Mutating an antibody Fv against a ribonuclease P protein

The surface this antibody Fv covers on the ribonuclease P protein component from Verrucomicrobiota centres on a helix rich in basic and polar side chains, and extends onto neighbouring strands edged with more arginines. All structures and binding outcomes here are computed predictions, not assay results.

Target sequence: MRLSRKHSMTQRSQFHGVRKNGRSKAGRFLILSTLEDEALPHPMVGFITTRKVGKAHDRNLLRRRFRAILQRHGDELANPRRYLVTIPRRGAADASFAELEKDWLKQARRLGLLDSE

Starting Fv: VH: QVQLVESGGGVVRPGRSLRLSCAASGFTFSTYDMNWVRQAPGKGLEWVAYIGNNGKFKYYRDSVKGRFTISRDDSKNTLYLQMNSLRTEDTAVYYCARTLDGDPSEPYINSGWDVWGLGTTVTVSS VL: DIVMTQSPLSLSVTPGEPASISCRSSQSLDEISDIIYLDWYLQKPGHSPQLLIYLGDDLASGVPDRFSGSGSGTEYTLKISRVEAEDVGVYYCMQDLQKTSTFGQGTKLEIK

Backbone model:
């Protein structure tokens, strides 16, 4: 799945809505939050990368890695009409891409986001 | 000179309706999430309702759900609270408050109510 | 709803002395996000509330650095390193984590 600018969550109310109405699962390196919205034509993707997870370089690296994970697995979503917010935890910047991907997939399965395989 | 000014308060009997307005000036109203907060005489602060900047997400405290409706008209820079089936326990000063404006690159920083109005008084009594 | 419990409910402080106000939440505020959606507000007598601290420990614009916030899990604290006469009023913690936002019951700070 290719992510473009139209997939990016840019509004405060979108993040607020996912926080207030969504469901989430916390893993070792990240928290994955989601909210279904039948009005959406495609997934809307957001990242919460605060100063508590690292310096600017670390935060940029984490966003790039999570975008790559979502591009690899976005077509596996059972219902693509949703918001997806990925929130790295302390220590995520030191994790490998494979560790982040494994944790992301685990939380996505716990949330029931992926097609059965 | 960022400012919020509430109006529409008054004295009404139980079961009646009032509509509160909150006029915004000095900032781009359409980009801010908004809240209503009330304070009964001699009591603490109590959150009432929230509306997102796009008007899509609305949340209410349980005691007002089904009776109150939050809305906004961005062309008039005005927030509203329609209060129906008013009860004596709704007696309070009603404030509007905006959520702190975050950096566009960090839209998830959407906490902190940094500007409050002066309040408008609603009294519900028989 | 997440219940916010403040302690103490009233505090009398000599000017120049430190003050500390506690806020306890009925459930953790940092388990579904590492962001702490907890604010502190001051309501001076006869005035609207004003934001002091947001996101747990971030100082609002124009607030003196003698105010600080800290905490994690279910326990949060507002500290004033040196109380001044202008600090008189009622302090509220507020959580904004889920659908409903809730305030603590308030802590009245007075000068001895």
């Amino acid at each position: 799945m290719r992510l473009s600018r139209k997939h990016s969550m840019t509004q405060r109310s979108q993040f607020h809505g996912v926080r207030k109405n969504g469901r989430s699962k916390a893993g070792r390196f990240l928290i994955l939050s989601t909210l279904e919205d039948e009005a959406l034509p495609h997934p809307m993707v957001g990242f919460i990368t605060t100063r508590k997870v690292g310096k600017a370089h670390d935060r940029n690296l984490l966003r790039r890695r999570f975008r790559a994970i979502l591009q690899r697995h976005g077509d596996e979503l059972a219902n693509p009409r949703r918001y997806l917010v990925t929130i790295p935890r302390r220590g995520a910047a030191d994790a490998s891409f494979a560790e982040l991907e494994k944790d992301w997939l685990k939380q996505a399965r716990r949330l029931g986001l992926l097609d059965s395989e | 000179q960022v400012q919020l000014v509430e109006s529409g308060g008054g004295v009404v009997r139980p079961g009646r309706s009032l509509r509160l307005s909150c006029a915004a000036s000095g900032f781009t109203f359409s980009t801010y999430d908004m809240n209503w907060v009330r304070q009964a005489p001699g009591k603490g602060l109590e959150w009432v309702a929230y509306i997102g900047n796009n008007g899509k997400f609305k949340y209410y405290r349980d005691s007002v759900k089904g009776r109150f409706t939050i809305s906004r008209d961005d062309s008039k820079n005005t927030l509203y609270l329609q209060m129906n089936s008013l009860r004596t326990e709704d007696t309070a000063v009603y404030y509007c408050a905006r959520t702190l404006d975050g950096d566009p690159s960090e839209p998830y920083i959407n906490s902190g109510w940094d500007v409050w109005g002066l309040g408008t008084t609603v009294t519900v009594s028989s | 709803d997440i219940v916010m419990t403040q302690s103490p409910l009233s505090l009398s402080v000599t000017p120049g002395e430190p003050a500390s106000i506690s806020c306890r939440s009925s459930q953790s505020l940092d388990e579904i996000s590492d962001i702490i959606y907890l604010d502190w507000y001051l309501q001076k007598p006869g005035h609207s509330p004003q934001l002091l601290i947001y996101l747990g420990d971030d100082l609002a614009s124009g607030v003196p650095d003698r105010f600080s916030g800290s905490g994690s899990g279910t326990e949060y604290t507002l500290k004033i390193s040196r109380v001044e006469a202008e600090d008189v009023g009622v302090y509220y913690c507020m959580q904004d984590l889920q659908k409903t936002s809730t305030f603590g019951q308030g802590t009245k700070l007075e000068i001895k």

Numbering is sequential along each chain. Binder residues are marked heavy or light, and all others belong to the target. Each step mutates the template, meaning the best design so far.

Step 1 pairs heavy P107D with light K99T. Heavy Pro107, in CDR-H3, rests against Thr10, Arg12 and Phe15, while light Lys99, in CDR-L3, lies along Lys20 and Asn21. The pair ranks worse and is dropped. No reliable pose emerges, so it is only a guess that a carboxylate is unwelcome beside Phe15.

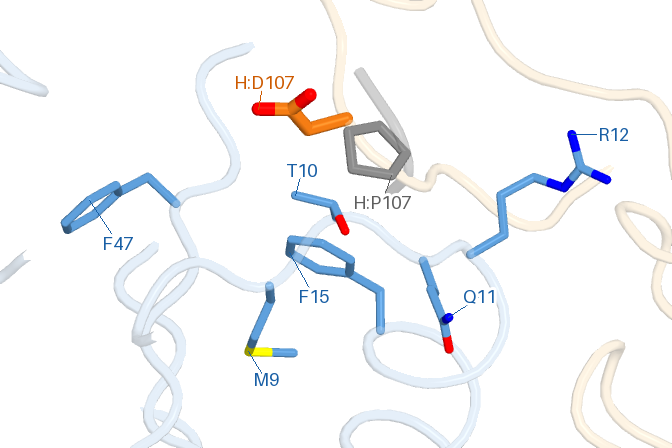
Heavy P107D laid onto the template's pose near Thr10, Arg12 and Phe15, with the old side chain gray, the new one orange and target residues blue. Dashes in these pictures mark polar contacts in a single prediction; the description keeps to bonds found in a majority of the models.

Step 2 makes heavy N53Y/N54S in CDR-H2, where both asparagines hydrogen-bond to Ser13 and heavy Asn54 also to Gln11. The variant underperforms in silico, leaving the starting Fv as template. Its placement is again uncertain, though a bulky ring and a shortened neighbour could plausibly upset these close polar contacts.

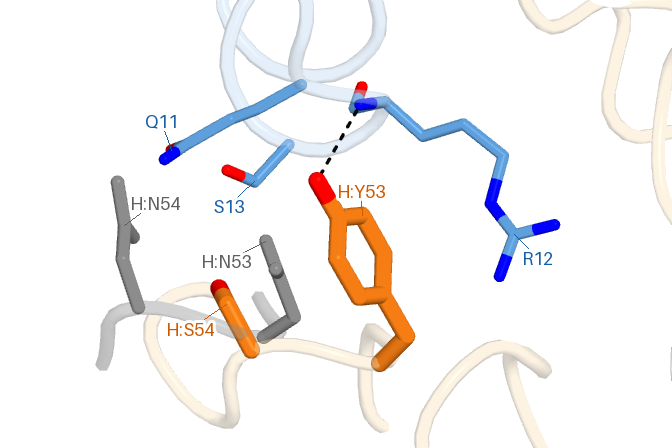
Heavy N53Y/N54S beside Gln11, Arg12 and Ser13.

Step 3 tries heavy N53D alone, replacing one of the asparagines bonded to Ser13. This is predicted to stabilize the complex and is carried forward. The aspartate keeps the Ser13 bond, while heavy Tyr108 loses its contacts with Phe47 and the Thr49 backbone. The likely benefit is electrostatic: a side chain of nearly the same shape now places negative charge close to Arg12.

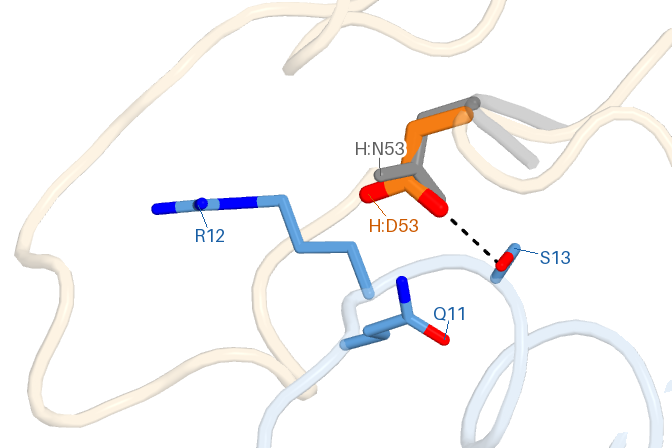
Heavy N53D with Gln11, Arg12 and Ser13.

Step 4 introduces light S33Y/L97Y. Light Ser33, in CDR-L1, only grazes Ile31 and Ile87, and light Leu97, in CDR-L3, brushes Arg19 and Lys20. The double mutant ranks better and becomes the template. Light Tyr33 lies against Arg19, Ile48, Ile87 and the target's own Ser33, to which it also hydrogen-bonds. Light Tyr97 bonds to Arg19 through its backbone, and light Ile32 now meets that arginine too. Covering the nonpolar strand surface with a ring seems the likelier source of the gain, but the mutations are not tested separately.

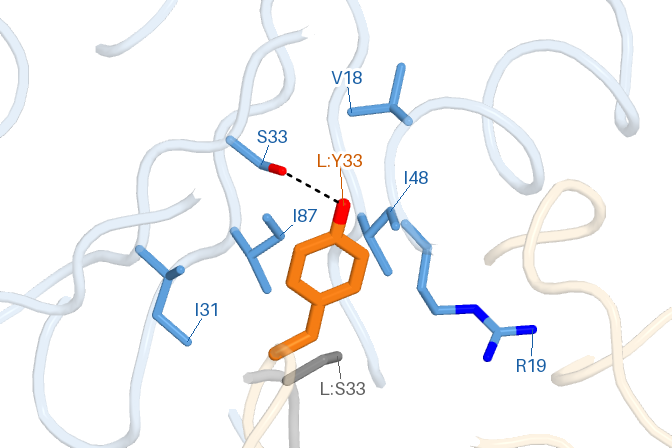
Light S33Y among target residues Arg19, Ile31, Ser33, Ile48 and Ile87.

Step 5 brings heavy S105E/Y108F to CDR-H3. The serine hardly reaches Thr49 and Arg59, and the tyrosine sits on Thr10, Arg12 and Phe15. Together the mutations are predicted to be helpful, and both are kept. Heavy Glu105 forms a salt bridge with Arg59, while heavy Phe108 retains the ring's contacts and adds Gln11. Either the new charge pair or the removal of a hydroxyl from a packed site could be responsible.

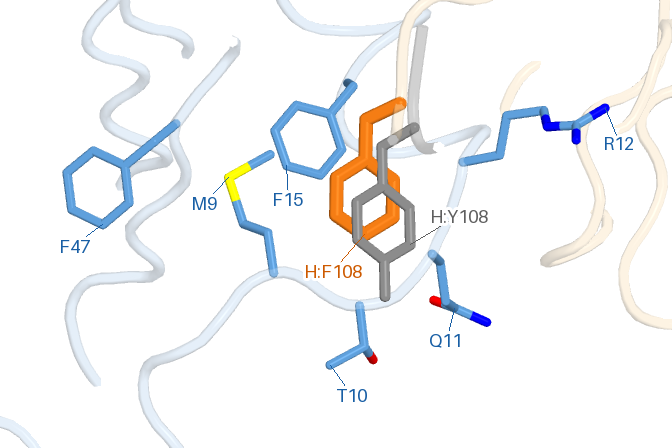
Heavy Y108F near Thr10, Gln11, Arg12 and Phe15.

Step 6 combines heavy E106Y with light K99T. Heavy Glu106 lies against Thr50 and Arg51, holding the latter by a salt bridge and a hydrogen bond to its backbone; light Lys99 touches Lys20 and bonds to Asn21. The combination is predicted to destabilize the complex severely and is discarded. The tyrosine turns toward Thr49, Arg59 and Arg63, and the threonine keeps only Lys20. Arg51 also loses its bridge to heavy Asp103, though it gains one to light Asp58. Losing the acidic grip of CDR-H3 on Arg51 is a plausible cause.

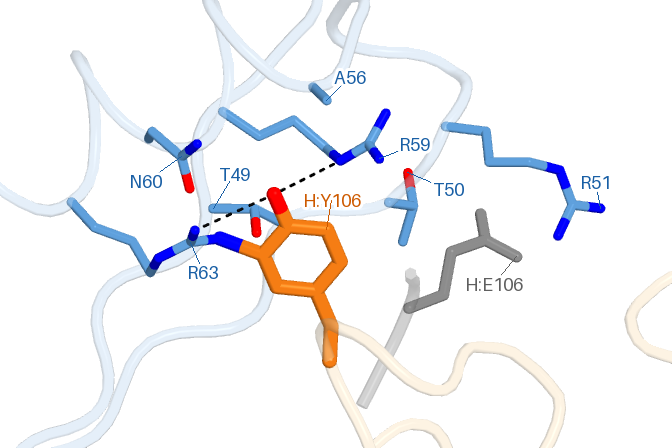
Heavy E106Y with Thr49, Thr50, Arg51, Arg59 and Arg63.

Step 7 tests heavy F57N with light Q98D. Heavy Phe57, in CDR-H2, covers Ser13 and Gly17, and the backbone of light Gln98 bonds to Lys20. The pair is predicted to be harmless but no improvement, so the template stands. Heavy Asn57 hydrogen-bonds to the Ser13 backbone, perhaps offsetting the lost ring, and light Asp98 keeps the main-chain bond, which needs no particular side chain.

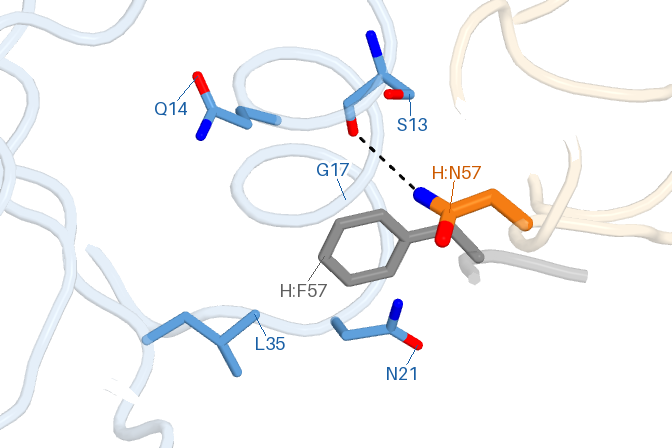
Heavy F57N beside Ser13, Gly17 and Leu35.

Step 8 makes light Y37W/Y97L. Light Tyr37, in CDR-L1, leans on Arg19, and light Tyr97 bonds to the same residue through its backbone. The variant outperforms the template in silico and replaces it. Both contacts persist with the new residues, and heavy Lys56 gains a salt bridge to target Asp37. The broader indole may offer Arg19 a better face for packing and cation–π interaction, whereas light position 97 seems to work through its main chain.

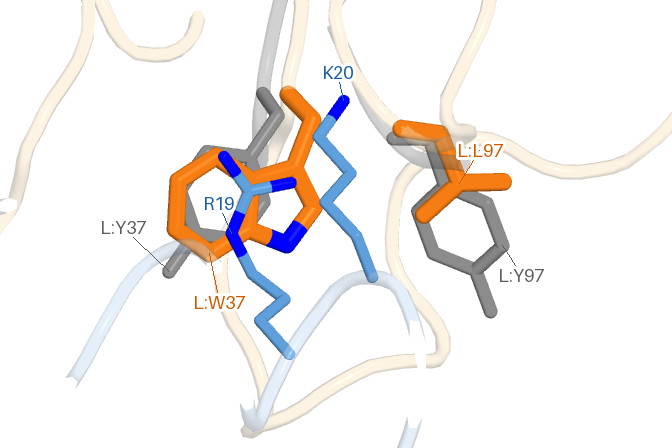
Light Y37W/Y97L next to Arg19 and Lys20.

Step 9 introduces heavy Y59W/F108I. Heavy Tyr59 contacts Lys20 and hydrogen-bonds to Asn21, while heavy Phe108 covers Thr10, Arg12 and Phe15. The result ranks about level with the template and is not adopted. The tryptophan spreads over His16, Gly17 and Lys20, but the isoleucine reaches only Phe15, so a gain and a loss may cancel.

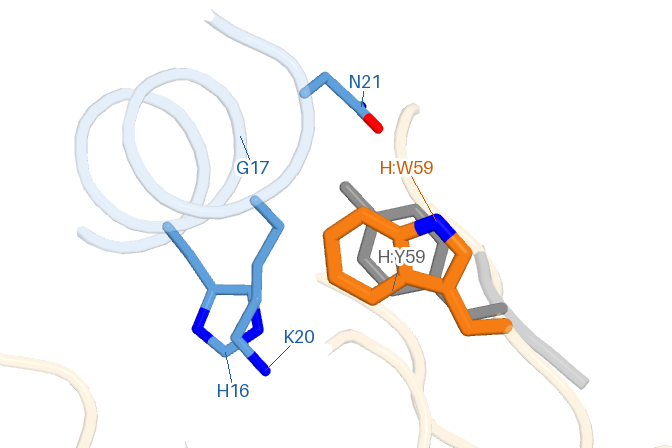
Heavy Y59W with His16, Gly17, Lys20 and Asn21.

Step 10 joins heavy K56Q/Y59N/P107L to light I32V. In the template, heavy Lys56 pairs with Asp37, heavy Tyr59 meets Lys20 and Asn21, heavy Pro107 has no lasting contact, and light Ile32 touches Arg19. The set is predicted to stabilize the complex, and all four mutations go forward. Heavy Leu107 settles onto Thr10, Arg12 and Phe15, heavy Phe108 gains Ile48, and light Val32 stays on Arg19. Heavy Gln56 and heavy Asn59 make little or no contact. Better nonpolar packing by CDR-H3 may outweigh those losses, although no single mutation can take the credit.

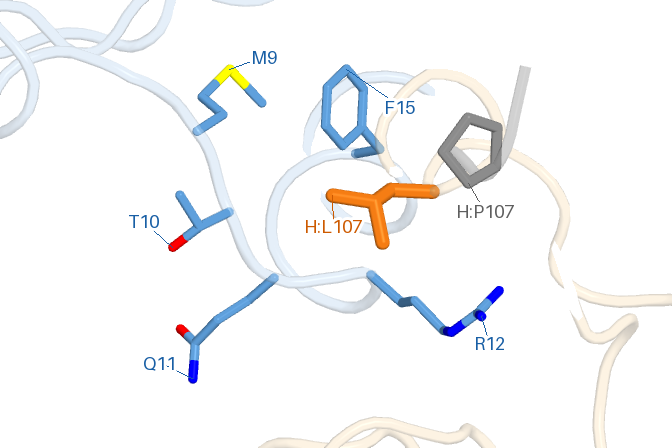
Heavy P107L near Thr10, Arg12 and Phe15.

Step 11 pairs heavy T99E with light D57N, at positions that just skim Arg12 and Lys52, respectively. It ranks far worse and is set aside. Heavy Glu99 merely brushes His16, light Asn57 holds nothing, and the backbones of heavy Asp53 and heavy Asn54 lose their bonds to Ser13. The mutated residues' own contacts do not explain so large a drop; an unpaired charge at the base of CDR-H3 might disturb the adjacent loops.

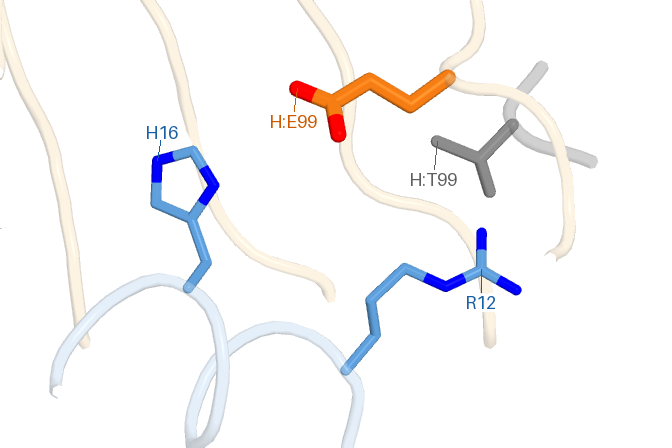
Heavy T99E with Arg12 and His16.

Step 12 makes heavy F57Q/L107E, replacing the ring over Ser13 and Gly17 and the leucine on Thr10, Arg12 and Phe15. This is predicted to be harmful, and the template is unchanged. Heavy Gln57 bonds to the Gly17 backbone, while heavy Glu107 leaves the leucine's site for Thr49. As in step 1, an acid appears ill suited to the Phe15 patch despite the nearby arginine, though a second mutation clouds both cases.

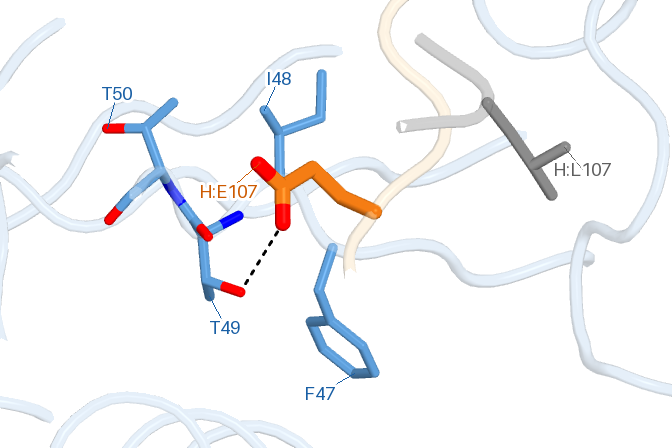
Heavy L107E near Phe47, Ile48, Thr49 and Thr50, with the template laid onto the variant's pose.

Step 13 tries light I35V/D58G. Light Ile35 rests on Thr50, and light Asp58, in CDR-L2, forms a salt bridge with Arg51. The variant underperforms in silico and is not kept. Neither smaller residue stays in touch with the target, which suggests that this edge of the interface needs reach, charge or both.

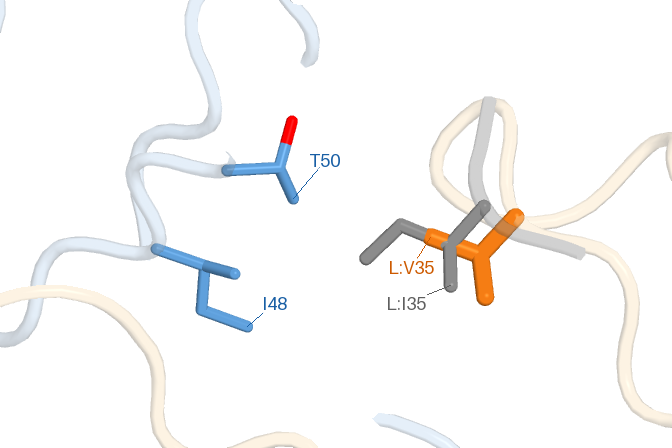
Light I35V beside Ile48 and Thr50.

Step 14 makes light W37Y alone, exchanging the indole on Arg19 for the original ring. The reversion is predicted to be strongly harmful, so the tryptophan stays. Tyrosine still contacts Arg19, but across the interface heavy Thr31 and heavy Asp53 lose backbone bonds to Arg12 and Ser13, respectively. This isolates the tryptophan's value in the present template, where its larger face may help seat the whole Fv.

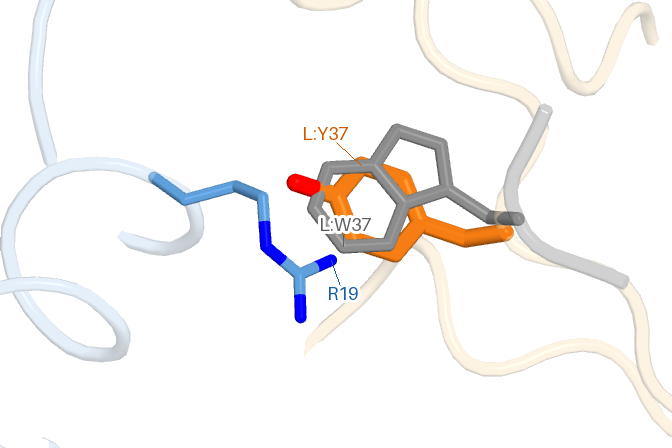
Light W37Y against Arg19.

Step 15 replaces the same indole on Arg19 through light W37D. The mutant ranks far worse and is dropped. The aspartate does form a salt bridge with Arg19, yet CDR-H2 loses backbone bonds to Ser13 and heavy Asn110 no longer lies against His16. Taken with step 14, this suggests that neither a smaller ring nor a complementary charge substitutes for a broad aromatic surface.

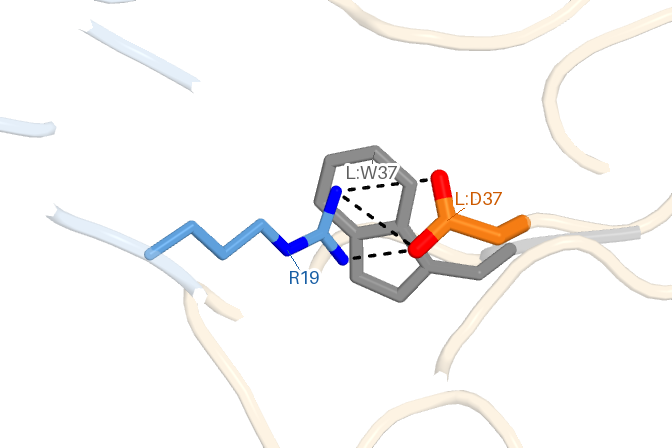
Light W37D beside Arg19.

Step 16 combines heavy N110T with light D34G/D58K/K99T. Heavy Asn110 hydrogen-bonds to His16 and Arg19, light Asp34 and light Asp58 pair with Arg89 and Arg51, respectively, and light Lys99 touches Lys20. The set is predicted to destabilize the complex greatly and is rejected. Both threonines preserve the earlier contacts, but both salt bridges vanish. Removing those acids, and putting a lysine near Arg51, is the likeliest cause.

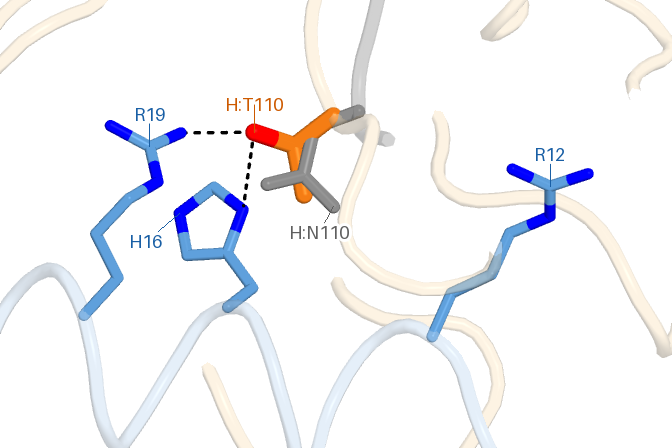
Heavy N110T with Arg12, His16 and Arg19.

The best design overall is the template from step 10, which ranks far better than the start and has a confidently predicted interface. It carries heavy N53D/K56Q/Y59N/S105E/P107L/Y108F and light I32V/S33Y/Y37W.

Final Fv: VH: QVQLVESGGGVVRPGRSLRLSCAASGFTFSTYDMNWVRQAPGKGLEWVAYIGDNGQFKNYRDSVKGRFTISRDDSKNTLYLQMNSLRTEDTAVYYCARTLDGDPEELFINSGWDVWGLGTTVTVSS VL: DIVMTQSPLSLSVTPGEPASISCRSSQSLDEVYDIIWLDWYLQKPGHSPQLLIYLGDDLASGVPDRFSGSGSGTEYTLKISRVEAEDVGVYYCMQDLQKTSTFGQGTKLEIK

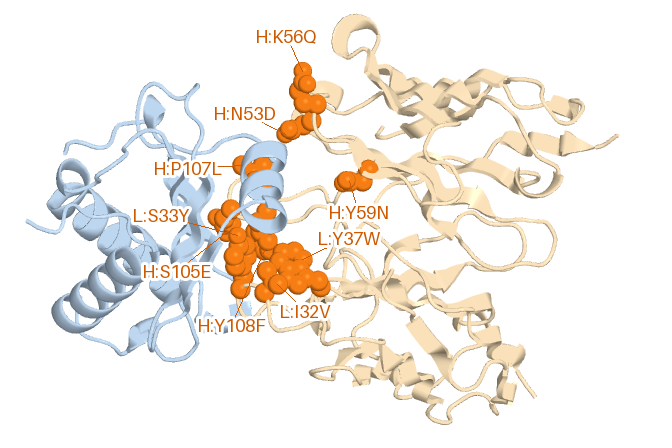
The whole final complex, with the target pale blue, the binder pale orange and side chains that differ from the start as orange spheres.

The predictions favor a binder that packs aromatic and aliphatic side chains against the helix and strands while offering acids to the surrounding arginines. The firmest evidence, from single mutations, supports tryptophan at light 37 against Arg19 and aspartate at heavy 53 beside Arg12 and Ser13. Grouped mutations point to tyrosine at light 33 over Ile48 and Ile87, leucine and phenylalanine at heavy 107 and 108 around Phe15, and isoleucine at light 35 on Thr50. They also favor acids at heavy 105, heavy 106, light 34 and light 58, facing Arg59, Arg51 and Arg89. Heavy 59 and light 97 and 98 appear more tolerant.

Designs fare worse in the models when they shrink light 37, remove the acids facing Arg51 or Arg89, or reshape the small polar pair at heavy 53 and 54. Negative charge also needs careful placement: basic as this target is, variants with an acid at light 37, heavy 99 or heavy 107 are all predicted to bind less well.